Engineer: The target is the cell shape determination protein CcmA from Schleiferiaceae: MFKKESQPITISNRILQGTVVRGNIESEGDLRIDGEILGDITIKGKMVIGADGKIVGNIKCASAKIEGKLIGDIEADDAVHLLSQCFVEGNIHTRRLIVEEGGVFNGSCFMTNEKVSSPQESENVSV

The starting design is an 85-residue minibinder: MKFIDIDSPDFTAEGYGNPKILKQLVDGAKQGEINFNAEAHKAFGYIEAEEKDGYLKLKLWDKKRKEWLYFRIPWEKIKWPKWLQ

The two are predicted to dock like this:
């Protein structure tokens, strides 16, 4: 019980360049992608797509920083940060969007922080 | 910093570096939608949009004028498109 080098180790999930994952990823933590993912990602933490990373699929996370490529939609509760070399094709749902010069984003960002319990269902009941 | 109210009847995109592109971005923001393409990136070197303090707030770097632009619209005045509802 003595060798308590017990600074908690922050454990990050990382997919290195050269790795291909075909399937879905689900995690309670953060995720950094420097390889290629073909599938959907659902995490509770921060999503990072490195400059060499590529994701084809949909992402749900708390926040995202994207330097690489995303083909698909992203829902981030807090924020999405698109850096200057990124390529994103799809739609973004978030409370805060940052797009740096040079980043390519083809799509729309929908600025809603609410679940889609839209007035549309109330209107259907009324009419 | 002072935010310009884009829902104001006095608001105009004239006088900014890229008035047509700014107007398109502002019109989208009034519907809760920030549309991006190469022209928007040519006009603005930095684009930030966030919901804060009951507003949708925009922060833009006007590349031609070399100045920061700050715009806002009250969240309750956003006219969400039907296909989002």
């Amino acid at each position: 019980m003595f060798k308590k080098e017990s600074q908690p180790i922050t454990i990050s999930n990382r997919i290195l360049q050269g790795t291909v994952v075909r399937g879905n990823i689900e995690s309670e933590g953060d995720l950094r992608i420097d390889g290629e993912i073909l599938g959907d990602i659902t995490i509770k933490g921060k999503m990072v797509i490195g400059a060499d990373g590529k994701i084809v699929g949909n992402i749900k996370c708390a926040s995202a920083k994207i330097e690489g490529k995303l083909i698909g939609d992203i829902e981030a509760d807090d924020a999405v940060h698109l850096l200057s070399q990124c390529f994103v094709e799809g739609n973004i749902h978030t409370r805060r969007l940052i797009v740096e010069e040079g980043g390519v984003f083809n799509g729309s960002c929908f600025m809603t922080n609410e679940k889609v319990s839209s007035p549309q269902e109330s209107e259907n009941v009324s009419v | 910093m002072k935010f310009i109210d884009i829902d104001s009847p006095d608001f105009t995109a004239e006088g900014y570096g890229n008035p047509k592109i700014l107007k398109q971005l502002v019109d989208g923001a009034k519907q809760g939608e920030i549309n991006f393409n190469a022209e928007a990136h040519k006009a603005f070197g930095y684009i930030e949009a966030e919901e804060k303090d009951g507003y949708l707030k925009l922060k833009l770097w006007d590349k031609k004028r070399k100045e920061w632009l700050y715009f806002r619209i009250p969240w309750e005045k956003i006219k969400w498109p039907k296909w989002l509802q």

Where do they meet?

Analyst: Mainly along target residues Arg95 to Thr112. The binder's first strand pairs with the backbone of target Gly107 and Cys109, and its second runs along target Arg95 to Glu101. The target offers hydrophobic side chains such as Leu97, Phe105, Phe110 and Met111, and charged ones such as Arg96. All structures and binding changes here are computed rather than measured, reflecting how a structure prediction model rates each interface.

Engineer: What's the likely effect of F36I?

Analyst: Likely a large gain in binding, and this becomes the working design. In the binder's first strand, Phe36 lies against target Leu97, Val99 and Phe105. Ile36 keeps only Phe105 of these, along with the backbone hydrogen bond to target Gly107. The contacts alone don't explain the gain, but a compact, beta-branched hydrophobic residue may suit the strand better.

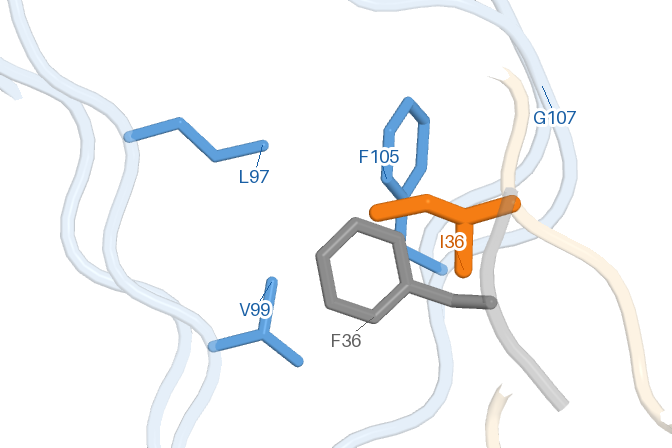
F36I beside target Leu97, Val99, Phe105 and Gly107, with the old side chain gray, the new one orange and target residues blue. The close-ups each come from a single predicted structure, whose polar contacts are dashed; the discussion ignores those that don't recur across predictions.

Engineer: Would W75E be a step backward for this binder?

Analyst: No, the prediction is more like standing still, so Trp75 stays. This binder loop position trades contact with target Met111 for a salt bridge to target Lys115, and the two may roughly cancel.

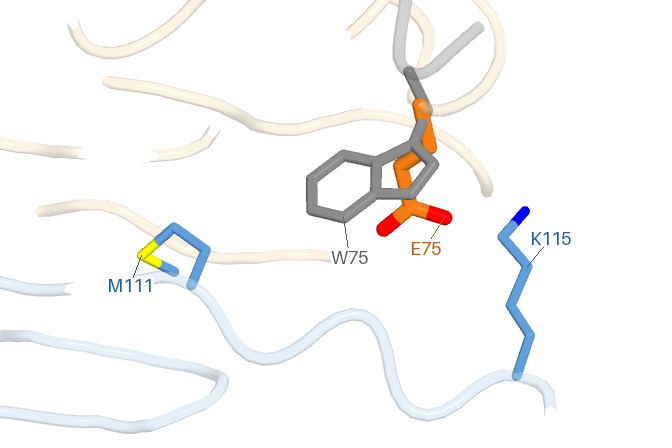
W75E with target Met111 and Lys115.

Engineer: Is the N35Y/I36Q variant a stronger binder?

Analyst: No, it's predicted to be far weaker. Binder Asn35 normally hydrogen-bonds to target Ser108 while Ile36 meets target Phe105, but the variant can't be placed reliably. Polar glutamine may suit that hydrophobic patch poorly, though either substitution could be responsible.

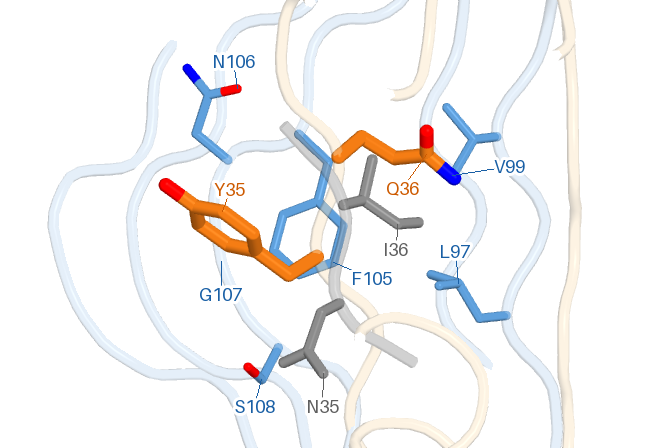
N35Y/I36Q laid onto the earlier design's pose, near target Phe105, Gly107 and Ser108.

Engineer: What should we expect from G32V/E33L?

Analyst: Likely a large loss in binding. Binder Gly32, just before the first strand, bonds to the backbone of target Met111, and Glu33 rests on target Phe110. The new pose is too uncertain to read contacts from. The loop may need glycine's flexibility, but this pair doesn't isolate that.

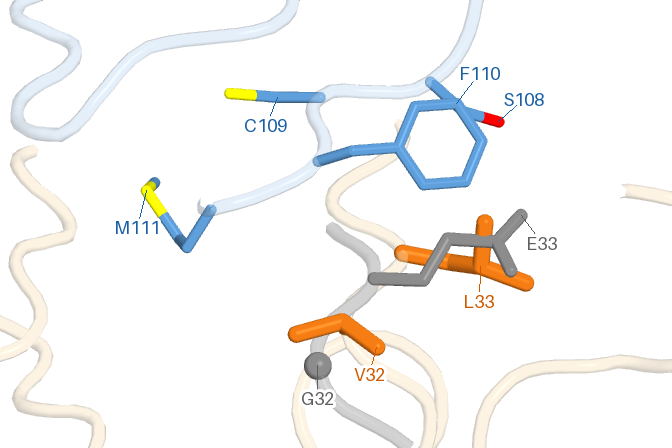
G32V/E33L with target Ser108, Cys109, Phe110 and Met111.

Engineer: Would E48M be a step backward?

Analyst: Yes, modelled binding worsens sharply. In the binder's second strand, Glu48 forms a salt bridge with target Arg96 and touches target Ile98. Methionine keeps only the Ile98 contact, which suggests that engaging Arg96 matters.

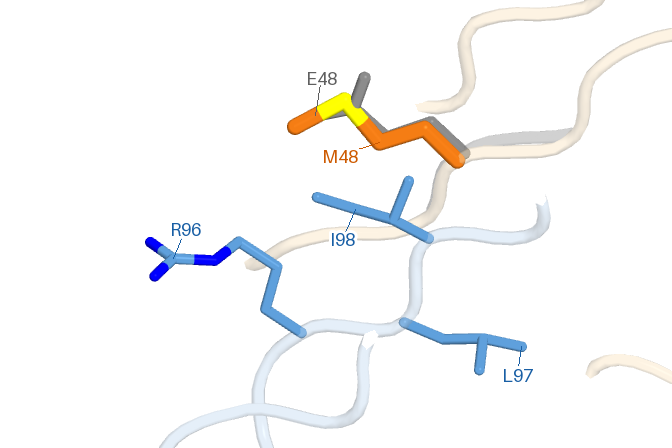
E48M with target Arg96, Leu97 and Ile98.

Engineer: Does H41I make a stronger binder?

Analyst: No, a much weaker one is predicted. From the binder's second helix, His41 hydrogen-bonds to the backbone of target Gly103 and Phe105 and nestles against Val104 and Phe105. An isoleucine side chain cannot make those bonds, which may be why this design finds no dependable pose.

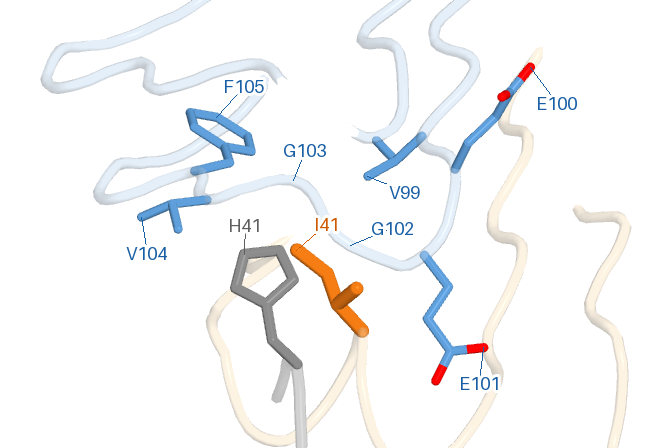
H41I beside the target stretch from Val99 to Phe105.

Engineer: What's the likely effect of Y46Q/A49F?

Analyst: Likely a large loss in binding. Both sit in the binder's second strand. Gln46 keeps tyrosine's contact with target Ile98 and adds Glu100. Phe49 keeps alanine's backbone bond to target Leu97 and its contact with Met111, and now presses on Leu97 too. These added contacts don't explain the loss. Crowding at 49 and removal of the ring at 46 are both possible causes.

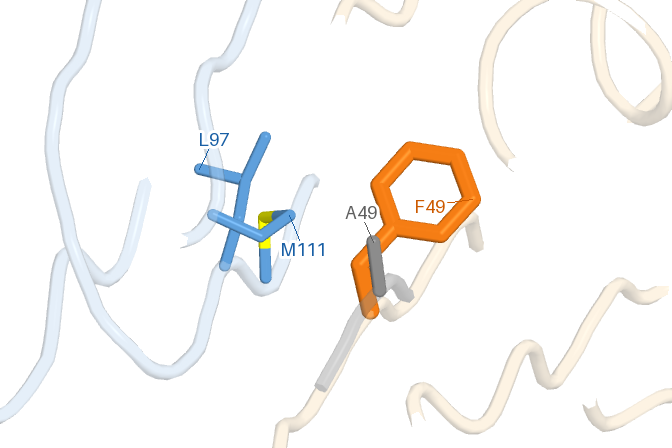
A49F with target Leu97 and Met111.

Engineer: Would G45S/W75E set the binder back?

Analyst: Yes, predicted binding falls a long way. In the binder's second strand, Ser45 retains glycine's backbone bond to target Glu101 and also leans against that residue. Binder Glu75 loses tryptophan's contact with target Met111 and finds no lasting partner. Since W75E alone changes little, suspicion falls on G45S, perhaps because the backbone there favors glycine.

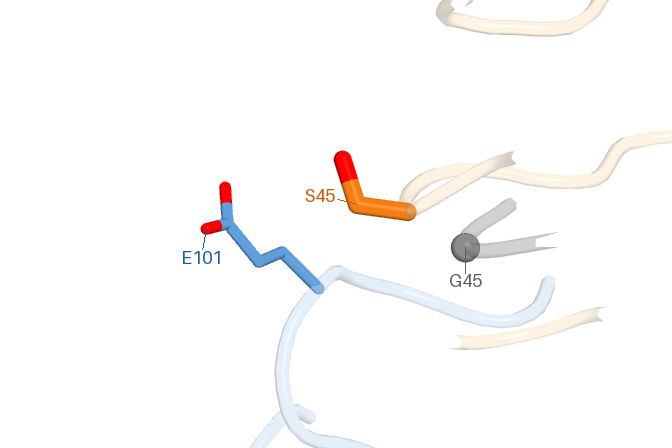
G45S with target Glu101.

Engineer: Is the I36G/L84I design a stronger binder?

Analyst: No, it's expected to be far weaker, and its placement is unreliable. In the working design, Ile36 contacts target Phe105 and the loop residue Leu84 contacts target Val116. Glycine removes the side chain at 36 and may loosen the strand, although L84I could contribute too.

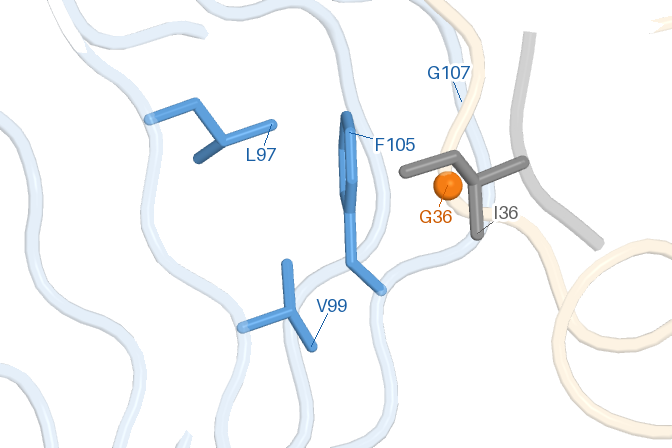
I36G laid onto the earlier design's pose, with target Leu97, Val99, Phe105 and Gly107.

Engineer: What is I36S likely to do?

Analyst: It likely weakens binding greatly. Binder Ser36 gives up isoleucine's packing on target Phe105 and its bond to Gly107, instead touching Val104 and hydrogen-bonding to the backbone of Gly103 and Phe105. The pose shifts, with binder Gly32 replacing Ile34 as the partner of target Cys109. Hydrophobic bulk at 36 may help hold the strands in register.

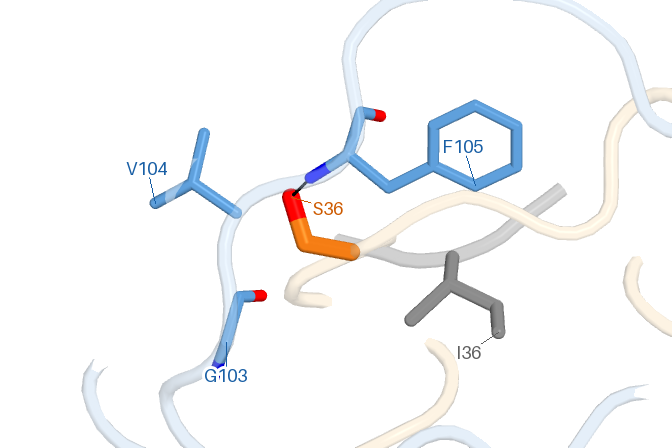
I36S with the old binder laid onto the new pose, near target Gly103, Val104 and Phe105.

Engineer: Would W80R be a step backward?

Analyst: No, it's a predicted step forward, and it joins F36I in the working design. Binder Trp80 reaches from a loop to target Met111, whereas Arg80 holds no consistent contact with the target. The contacts leave this gain unexplained.

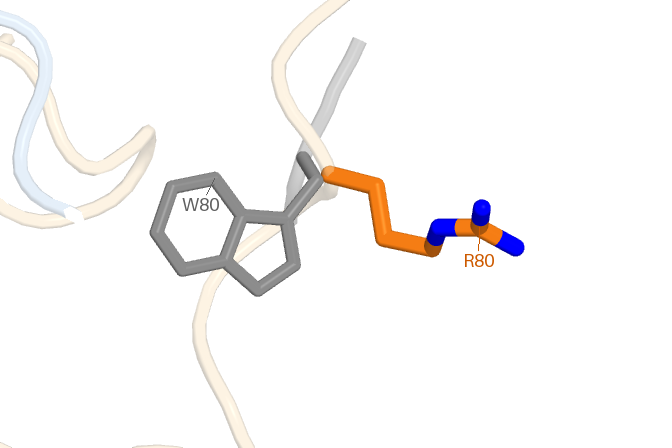
W80R with the old binder laid onto the new pose and no target residue close enough to draw.

Engineer: Is the E48V variant a stronger binder?

Analyst: No, its computed binding is far weaker. Like methionine, valine at binder position 48 still touches target Ile98 but loses the link to target Arg96. Its preference for strands apparently doesn't compensate.

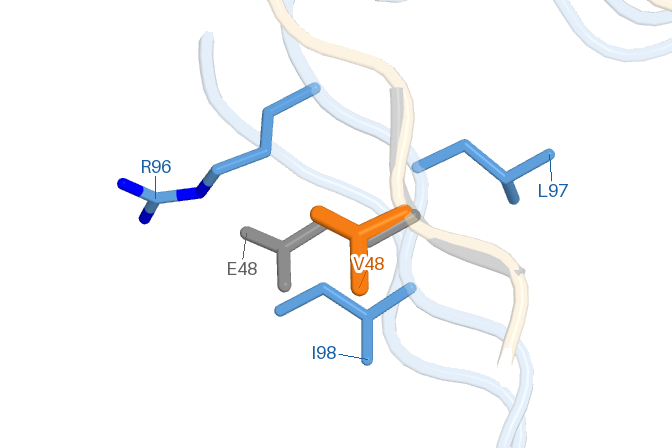
E48V with target Arg96, Leu97 and Ile98.

Engineer: What's the likely effect of I36T?

Analyst: Likely a large loss in binding. Binder Thr36 only grazes isoleucine's partners, target Phe105 and Gly107. Binder His41 also loses its contact with target Val104 and its bond to Phe105. Threonine is beta-branched too, so isoleucine's size and hydrophobicity appear to matter beyond its branching.

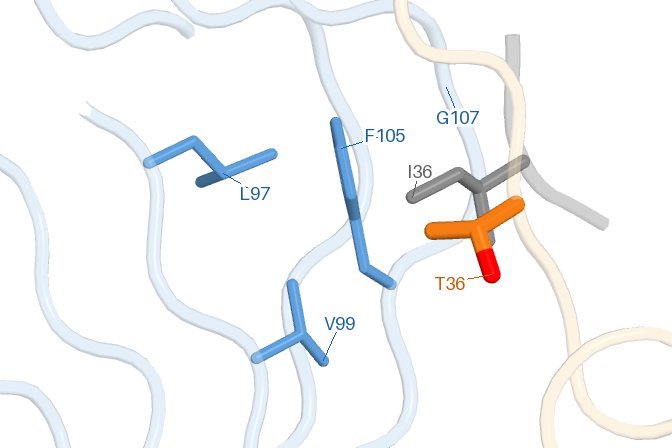
I36T with target Leu97, Val99, Phe105 and Gly107.

Engineer: Would E51L/W75D set the binder back?

Analyst: No, predicted binding improves, and both substitutions enter the working design. In the binder's second strand, Leu51 gives up glutamate's salt bridge to target Arg95 but keeps the backbone bond, and extends its packing from target Asn113 to Met111 and Thr112. Binder Trp75 covers those three residues beforehand and hydrogen-bonds to Asn113, while Asp75 just brushes Asn113. Binder Arg80 also gains a bond to the backbone of target Met111, and binder Leu84 meets target Phe110. Leucine may take over the surface that tryptophan vacates, but neither substitution can be credited alone.

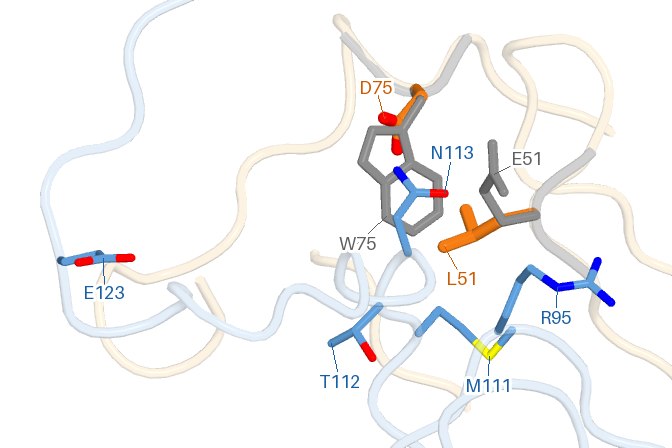
E51L/W75D with target Arg95, Met111, Thr112 and Asn113.

Engineer: Does N35F make a stronger binder?

Analyst: No, it's predicted to bind about as well, so Asn35 stays. This first-strand position exchanges a hydrogen bond to target Ser108 for contact with target Gly107. Binder Glu33 picks up a bond to Ser108, possibly compensating.

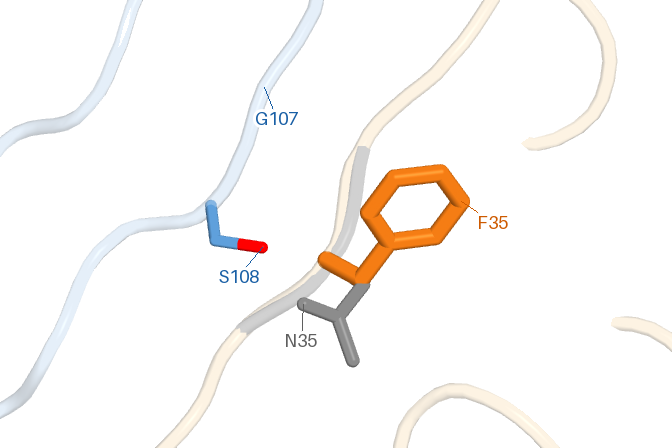
N35F with target Gly107 and Ser108.

Engineer: What should we expect from E48K?

Analyst: Likely no real change, and Glu48 is kept. Binder Lys48 loses the salt bridge but lies against both target Arg96 and Ile98. Contact with Arg96, which methionine and valine lack, may therefore matter more than charge, although those substitutions sit in earlier working designs.

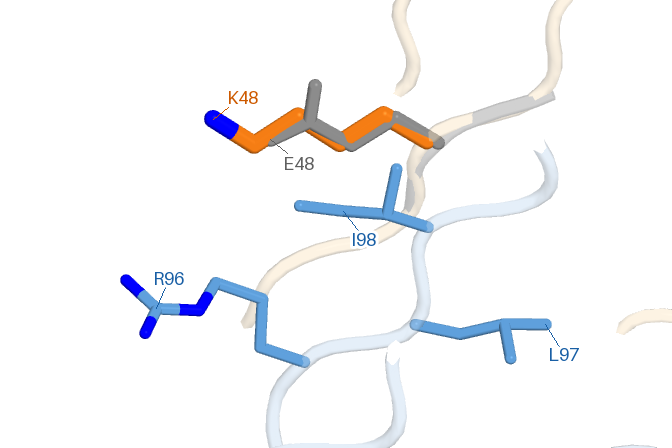
E48K with target Arg96, Leu97 and Ile98.

Engineer: Which design ranks best overall?

Analyst: The one with F36I/E51L/W75D/W80R, predicted to bind far better than the start and with a confidently modelled interface: MKFIDIDSPDFTAEGYGNPKILKQLVDGAKQGEININAEAHKAFGYIEAELKDGYLKLKLWDKKRKEWLYFRIPDEKIKRPKWLQ

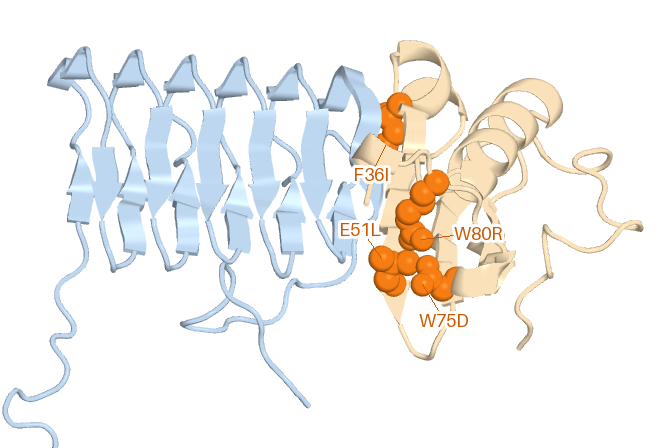
The final complex, with the target pale blue, the binder pale orange and the side chains of F36I/E51L/W75D/W80R as orange spheres.

Engineer: What does this target want from a binder?

Analyst: The predictions favor backbone pairing along two stretches: binder residues 32, 34 and 36 with target Met111, Cys109 and Gly107, and binder residues 45, 47, 49 and 51 with target Glu101, Val99, Leu97 and Arg95.

Among binder side chains, they favor isoleucine at 36 against target Phe105, a hydrogen-bonding histidine at 41, and a long charged residue at 48 that reaches target Arg96. Leucine at 51 near target Met111 does well together with aspartate at 75, arginine is preferred to tryptophan at 80, and 35 accepts asparagine or phenylalanine.

They disfavor phenylalanine or small polar residues at 36, isoleucine at 41, and methionine or valine at 48. On the less certain evidence of paired substitutions, they also favor keeping the binder's glycines at 32 and 45 and leaving Glu33, Tyr46 and Ala49 in place.